Target, nucleoside 2-deoxyribosyltransferase from Marivirga sericea: MTTVQRNKTIFFTDIQQVLKCDIFLFVLDGRVPDEGACFELGIAYTQKFLSESSKQILGLHTDIRASFLDSKLNAMIEEPFHAIFSSPKDLFIFLLE

Starting design, an 86-residue minibinder: SPEVEAQYAAFLAAIQAARDRPPDQPRGVPLPLKASKMQRRLERERLEKRLARGRDPEQTRRLLAEVDNGDFPGVRVNIYAAADNQ

Structure prediction before any mutation:
Amino acid sequence: MTTVQRNKTIFFTDIQQVLKCDIFLFVLDGRVPDEGACFELGIAYTQKFLSESSKQILGLHTDIRASFLDSKLNAMIEEPFHAIFSSPKDLFIFLLE
Amino acid sequence: SPEVEAQYAAFLAAIQAARDRPPDQPRGVPLPLKASKMQRRLERERLEKRLARGRDPEQTRRLLAEVDNGDFPGVRVNIYAAADNQ
Repeated sequence: MTTVQRNKTIFFTDIQQVLKCDIFLFVLDGRVPDEGACFELGIAYTQKFLSESSKQILGLHTDIRASFLDSKLNAMIEEPFHAIFSSPKDLFIFLLE
Repeated sequence: SPEVEAQYAAFLAAIQAARDRPPDQPRGVPLPLKASKMQRRLERERLEKRLARGRDPEQTRRLLAEVDNGDFPGVRVNIYAAADNQ
């Protein structure tokens, strides 16, 4: 499989997954958000904006210290979230309710 | 309960898999979960809107009946992680 064919397969798989998911969960830990995941976040939010999906868009941000220092989350990335949790346990409890 | 603990362990493992994802694989790590009361309500709202728009009315009514009768299947969680800038 060529690099071009592999990239196309990955892209289409990612698109199908984001379109079909009921819950889009973005783990925001790290120095910068993943650019590909940000693109897919935009797709997921657009589905909600157009009233084509009831999916929930949730964040998990456990390394708040890096964000607190000088790594502010871009508003275009933060705004689509229904909620951003700092505890995996709290997020899991939310998913069960 | 042991079932809940097993689900939580799978949840944590999926989060870790998303953090460790190789760049040559799809970004989303899927995790199926049983639908909660809230997720069932959200799906009902979506299906009611779909029915109001007239899209696939026979299928939509069947899906609404499944939600109402407790036959609603599990939900799919897709988990994504932020990239680490090395």

The site combines a strand, a hydrophobic patch and several acidic residues. The binder's second strand pairs with the target strand running from Ile23 to Val27, while its first helix lies on target Pro88, Leu91, Phe92 and Leu95. Its second helix reaches target Ser53, Ser54 and Phe94, and two of its arginines meet target Asp14, Asp29 and Asp34.

Every structure and binding outcome here is predicted by computer, not measured. All substitutions are in the binder, and each design is built from and compared with the reference, the best design so far, initially the starting one.

## Design 1: positions 8 and 81

This design has aspartate in place of Tyr8, a first-helix residue resting on target Lys89 and Phe92, and tryptophan in place of Ala81, which touches target Val27 from the second strand.

Predicted affinity falls. Asp8 forms a salt bridge with target Lys89 and still touches Phe92, while Trp81 finds no new partner. An exposed charge pair may be poor compensation for an aromatic ring, though the bulky tryptophan could also be responsible.

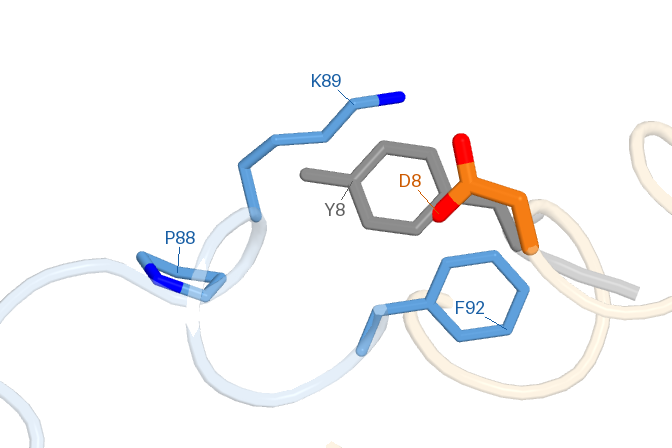
Aspartate in place of Tyr8 near target Pro88, Lys89 and Phe92, with the old side chain gray, the new one orange and target residues blue. Here and below, any dashes link polar atoms that lie close in one sampled model; the text counts only contacts that most of the models share.

## Design 2: positions 8 and 78

Next come arginine in place of Tyr8 and lysine in place of Asn78. The asparagine lies against target Gln17 and Cys21 and hydrogen-bonds to the Gln17 backbone.

The design ranks lower. Lys78 keeps the strand pairing and adds a salt bridge to target Asp14, but Arg8 retains only target Phe92. Losing the ring again, and putting a positive charge near target Lys89, may outweigh the gain.

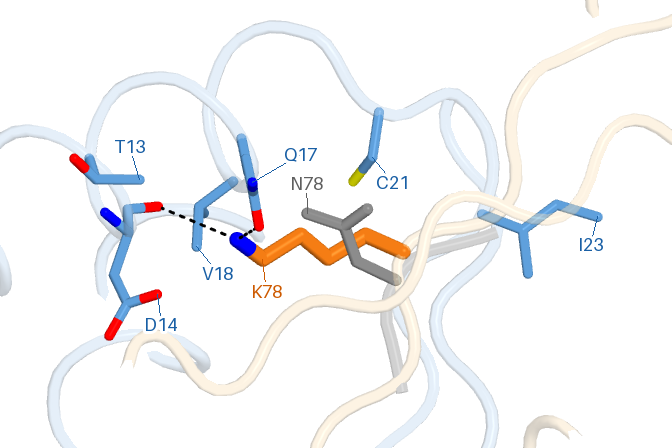
Lysine in place of Asn78, with target Asp14, Gln17 and Cys21.

## Design 3: positions 12 and 79

Here the binder has phenylalanine in place of Leu12, which grazes target Pro88, and threonine in place of Ile79, which sits on target Leu25.

Predicted binding is greatly reduced. Phe12 settles on target Pro88, but its neighbor Phe11 loses both that proline and Leu25. Thr79 still meets target Leu25. The new ring may displace Phe11, and threonine's hydroxyl probably suits a hydrophobic contact poorly.

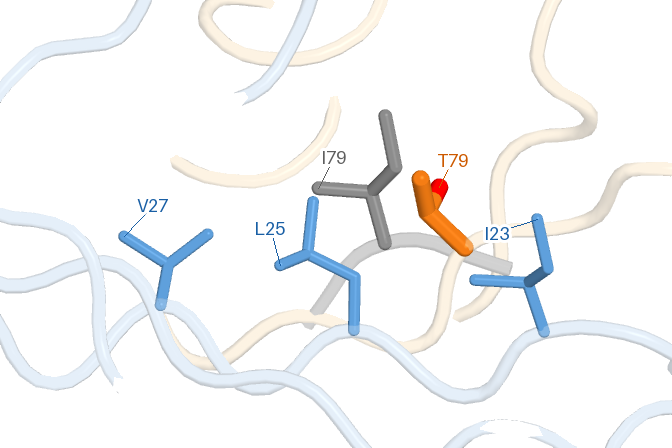
Threonine in place of Ile79, beside target Ile23, Leu25 and Val27.

## Design 4: positions 12, 21 and 80

Phenylalanine in place of Leu12 returns, with alanine in place of Arg21 and phenylalanine in place of Tyr80. Arg21, in a loop, brushes target Asp34, and Tyr80 contacts target Phe24 and Ala37.

The combination is expected to hurt. Phe12 again reaches target Pro88, Ala21 makes no lasting contact, and Phe80 lies against target Val18, Phe24 and Glu40. Removing a positive charge and a hydroxyl near acidic residues could be costly, but the contacts single out no cause.

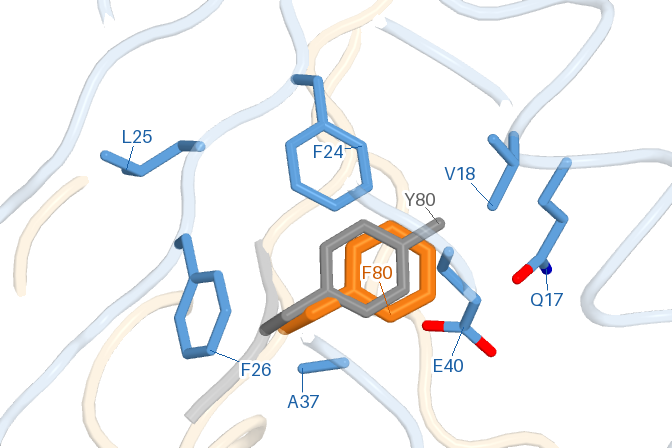
Phenylalanine in place of Tyr80, among target Val18, Phe24, Ala37 and Glu40.

## Design 5: positions 38, 78 and 82

The substitutions are alanine in place of Met38, serine in place of Asn78 and valine in place of Ala82. Met38, in the second helix, covers target Phe94. Asn78 pairs with target Ile23 and Leu25, while Ala82 only skims target Val27 and the following loop.

This design ranks below the reference. Val82 takes over Tyr80's backbone bonds to target Leu25 and Val27, suggesting that the strand has slid. Ser78 keeps only its pairing with target Ile23, and Ala38 loses Phe94. Those losses may outweigh what valine adds.

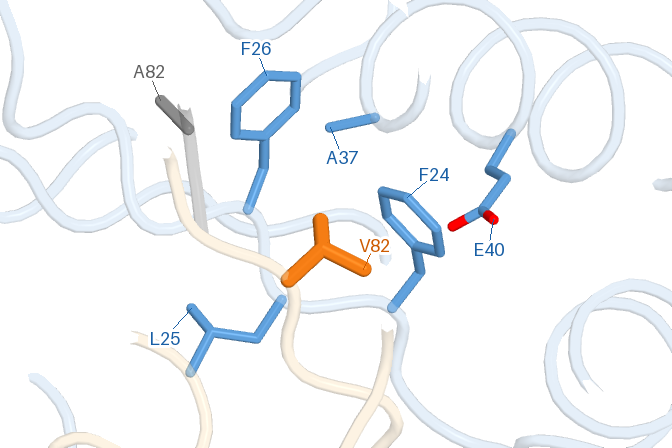
Valine in place of Ala82 near target Phe24, Phe26 and Ala37, with the old binder overlaid on the new pose.

## Design 6: positions 27 and 79

This design carries methionine in place of Arg27 and valine in place of Ile79. From its loop, Arg27 forms salt bridges with target Asp14 and Asp34, while Ile79 contacts target Leu25.

Predicted affinity drops. Met27 merely rests against target Asp14, and Val79 stays on Leu25. A neutral side chain cannot replace two salt bridges, which is the likeliest explanation, although the smaller valine may contribute.

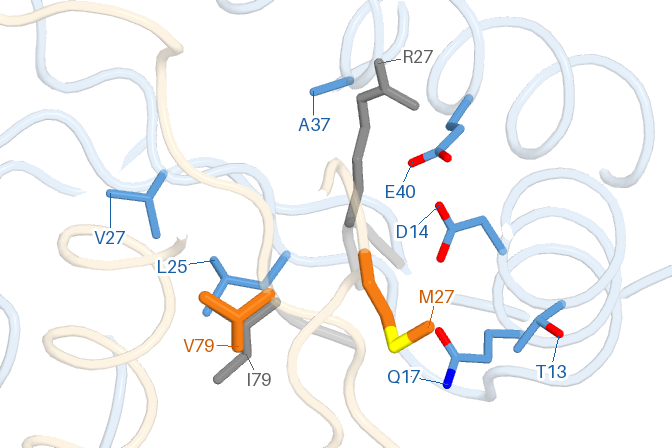
Methionine in place of Arg27 and valine in place of Ile79, with target Asp14, Leu25 and Glu40.

## Design 7: positions 8, 39 and 76

Now the binder has tryptophan in place of Tyr8, asparagine in place of Gln39 and lysine in place of Arg76. Tyr8 lies on target Lys89 and Phe92, Gln39 touches target Ile23 and bonds to the Leu95 backbone, and Arg76 pairs with target Asp22 and Ile23.

Predicted binding is improved, and all three substitutions enter the reference. Trp8 extends over target Pro88 as well as Lys89 and Phe92. Lys76 preserves the pairing and adds target Cys21, whereas Asn39 loses steady contact. The broader ring plausibly helps, though its effect is not isolated.

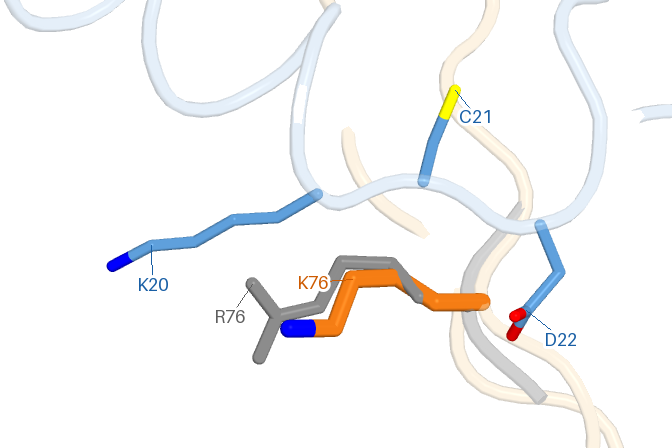
Lysine in place of Arg76, beside target Lys20, Cys21 and Asp22.

## Design 8: positions 33 and 38

Phenylalanine in place of Leu33 comes with glutamate in place of Met38. Leu33, in the first strand, touches target Leu95, and Met38 now contacts target Phe94 and Leu95.

Predicted affinity falls. Phe33 spreads across target Phe92, Leu95 and Leu96, but Glu38 leaves the hydrophobic patch and scarcely reaches target Gln56. A carboxylate probably fits badly where methionine covered nonpolar surface.

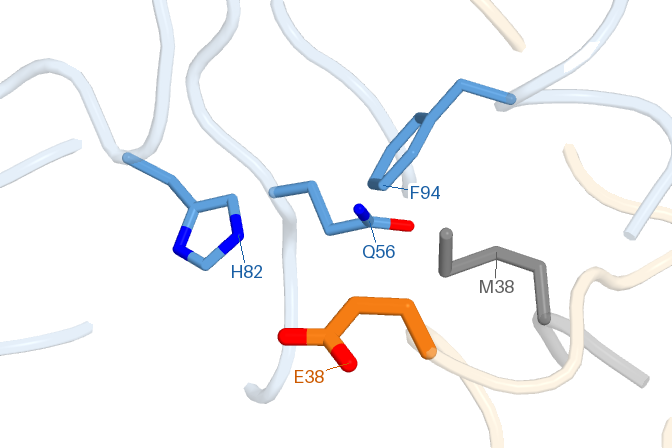
Glutamate in place of Met38 near target Gln56, His82 and Phe94, with the old binder overlaid on the new pose.

## Design 9: positions 38 and 78

Here leucine in place of Met38 accompanies serine in place of Asn78. The outgoing methionine lies on target Phe94 and Leu95, the asparagine on target Gln17 and Cys21.

Predicted binding is essentially unchanged, so the reference stays. Leu38 contacts target Ile23 and Leu95, and Ser78 keeps the strand pairing while bonding to the target's Gln17 backbone. Leucine seems to preserve the hydrophobic character that alanine and glutamate give up.

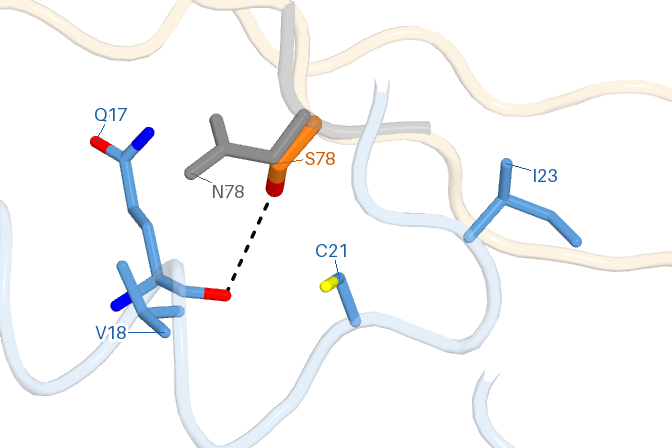
Serine in place of Asn78, near target Gln17, Cys21 and Ile23.

## Design 10: positions 4 and 75

Two side chains shrink, with alanine in place of Val4 and alanine in place of Val75. Val4 touches target Phe92 from the first helix, and Val75, in a loop, touches target Asp22 and Ile23.

The design ranks about level and is not kept. Both alanines largely lose contact, and backbone bonding to target Asp22 passes from Lys76 to Asn78. These valines appear peripheral, or the rearranged strand compensates.

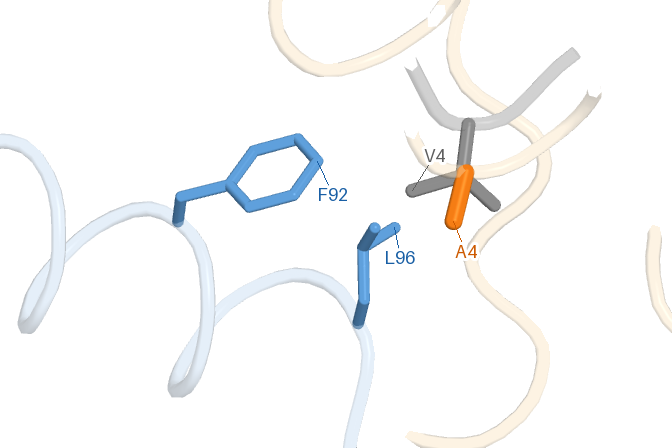
Alanine in place of Val4, near target Phe92 and Leu96.

## Design 11: positions 39 and 78

This design has arginine in place of Asn39, which has no steady partner, and glutamate in place of Asn78, still beside target Gln17 and Cys21.

Predicted affinity rises, making this the reference. Arg39 forms a salt bridge with target Asp22, Glu78 keeps the asparagine's contacts, and Tyr80 gains a hydrogen bond to the target's Asp14 backbone. Giving an idle position a complementary charge is the likeliest benefit, although glutamate may share the credit.

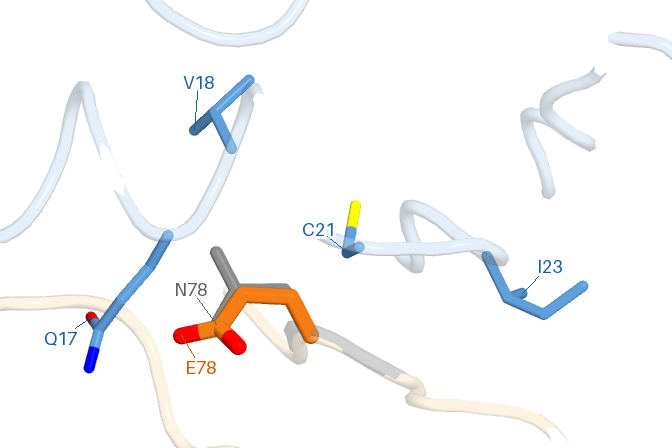
Glutamate in place of Asn78, with target Gln17, Val18, Cys21 and Ile23.

## Design 12: positions 8, 42 and 84

The substitutions are serine in place of Trp8, asparagine in place of Leu42 and phenylalanine in place of Asp84. Trp8 covers target Pro88, Lys89 and Phe92. Leu42, in the second helix, lies against target Asp22, Ser54 and Lys55, while Asp84, in a loop, has no stable contact.

The design ranks far lower. Its placement on the target is too uncertain for new contacts to be read. Stripping hydrophobic side chains from both helices at once may remove too much support.

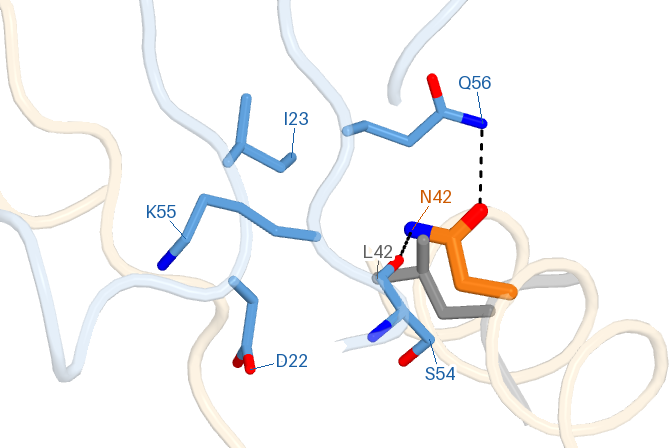
Asparagine in place of Leu42, shown with target Asp22, Ser54, Lys55 and Gln56.

## Design 13: positions 37 and 78

Next are asparagine in place of Lys37, which touches target Glu97 from the second helix, and aspartate in place of Glu78, beside target Gln17 and Cys21.

Predicted binding hardly changes, and neither substitution is retained. Asn37 bonds to the target's Glu97 backbone, and Asp78 bonds to target Gln17 with the strand pairing intact. Position 78 seems to accept several polar side chains, perhaps because its backbone does much of the work.

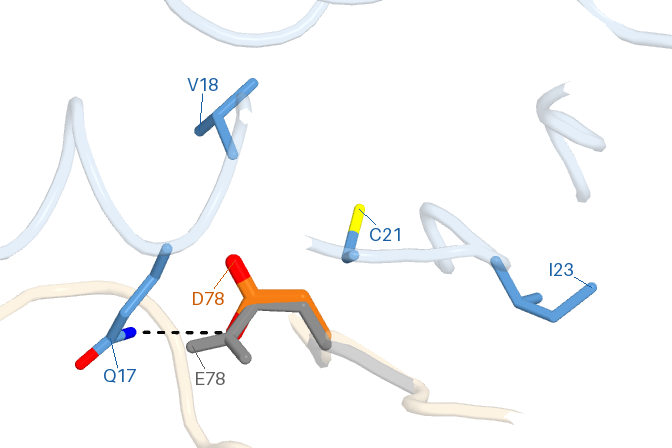
Aspartate in place of Glu78, beside target Gln17 and Cys21.

## Design 14: positions 82 and 85

Valine in place of Ala82 returns, with serine in place of Asn85, near the binder's end. The old residues only brush target Asp34 and Arg31, respectively.

This pair is expected to help and joins the reference. Val82 contacts target Phe24, Phe26 and Ala37 and pairs with Leu25 and Val27, while Ser85 hydrogen-bonds to target Asp34. Valine favors strands and suits this nonpolar surface. The same valine features in the lower-ranking design 5, so its value probably depends on accompanying residues, such as the Met38 retained here.

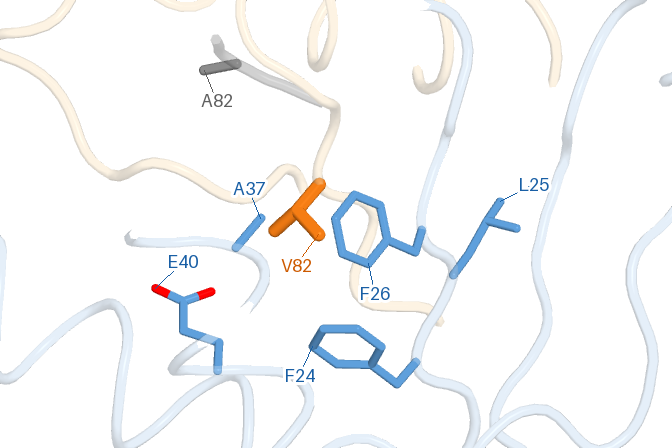
Valine in place of Ala82 against target Phe24, Phe26 and Ala37, with the old binder overlaid on the new pose.

## Design 15: positions 24 and 53

This design has glutamate in place of Asp24, a loop residue grazing target Arg6 and Ile10, and leucine in place of Arg53. From the second helix, Arg53 bonds to the backbone of target Phe49 and Ser51 and touches Glu52.

Predicted affinity falls sharply. Glu24 remains marginal, Leu53 has no steady partner, and binder Glu45 loses its salt bridge to target Lys48. Leucine's side chain cannot donate hydrogen bonds, so the helix probably loses an anchor.

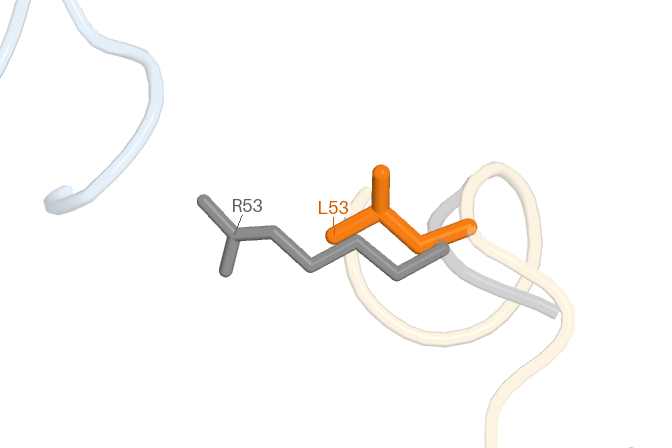
Leucine in place of Arg53, with the old binder overlaid on the new pose and no target residue near enough to draw.

## Design 16: positions 41 and 85

Phenylalanine in place of Arg41 is paired with valine in place of Ser85. Arg41, in the second helix, bonds to target His82 and lies on Phe94, while Ser85 bonds to target Asp34.

Predicted binding is reduced. Phe41 makes only slight contact with target Gln56, and Val85 with Asp34. Both substitutions remove a hydrogen bond without supplying much packing, which likely explains the decline.

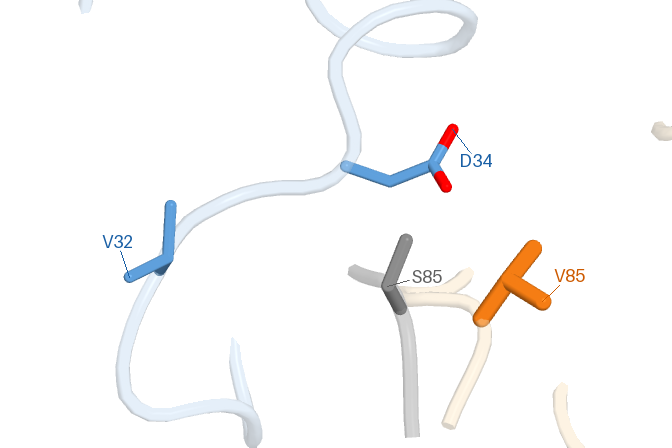
Valine in place of Ser85, near target Val32 and Asp34.

## Design 17: positions 81 and 85

Here the binder has arginine in place of Ala81, now resting on target Leu25, and aspartate in place of Ser85, the partner of target Asp34.

The design ranks much lower, and the binder shifts on the target. Asp85 forms a salt bridge with target Arg31, but Arg81 makes only glancing contacts, and binder Ile15 and Arg19 lose target Val27. Arginine may be too large for this strand position, and aspartate may be repelled by target Asp34.

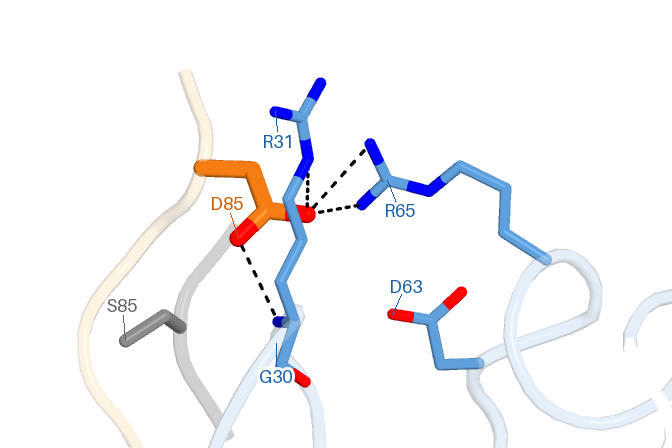
Aspartate in place of Ser85 near target Gly30, Arg31 and Arg65, with the old binder overlaid on the new pose.

## The resulting binder

Design 14 is the best overall, ranking far above the start with a confidently predicted interface. It carries Trp8, Arg39, Lys76, Glu78, Val82 and Ser85.

Its sequence: SPEVEAQWAAFLAAIQAARDRPPDQPRGVPLPLKASKMRRRLERERLEKRLARGRDPEQTRRLLAEVDNGDFPGVKVEIYAVADSQ

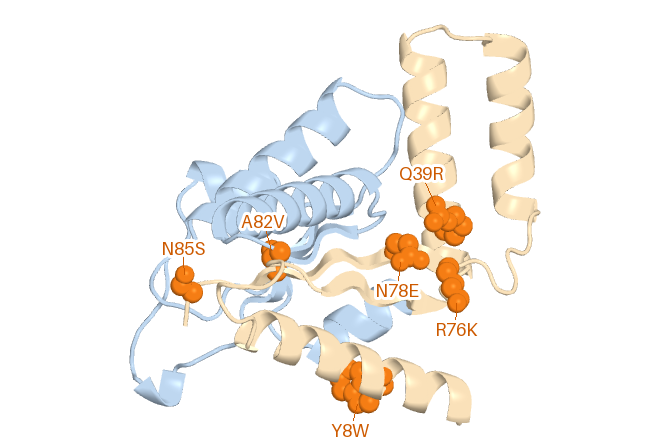
The whole complex, with the target pale blue, the binder pale orange and side chains that differ from the start as orange spheres.

Because substitutions always come in groups, preferences at single positions are inferences. The predictions favor a binder strand paired along target Asp22 to Val27, with a polar residue at 78, isoleucine at 79, tyrosine at 80, a small residue at 81 and valine at 82. For the target's hydrophobic patch from Pro88 to Leu95, they favor a large aromatic at binder position 8, supported by Phe11, and methionine or leucine at 38.

Around this core, the favored binder offers Arg27 to target Asp34 and Glu40, Arg39 to target Asp22, and Ser85 to target Asp34. Its second helix is held by Arg41 at target His82, Leu42 at target Ser54 and Arg53 at the backbone of target Phe49 and Ser51. The predictions argue against small or charged residues at 8 and 38, phenylalanine at 12, bulk at 81 and nonpolar replacements for those arginines or Ser85. They also discourage trading an established hydrophobic contact for a new salt bridge.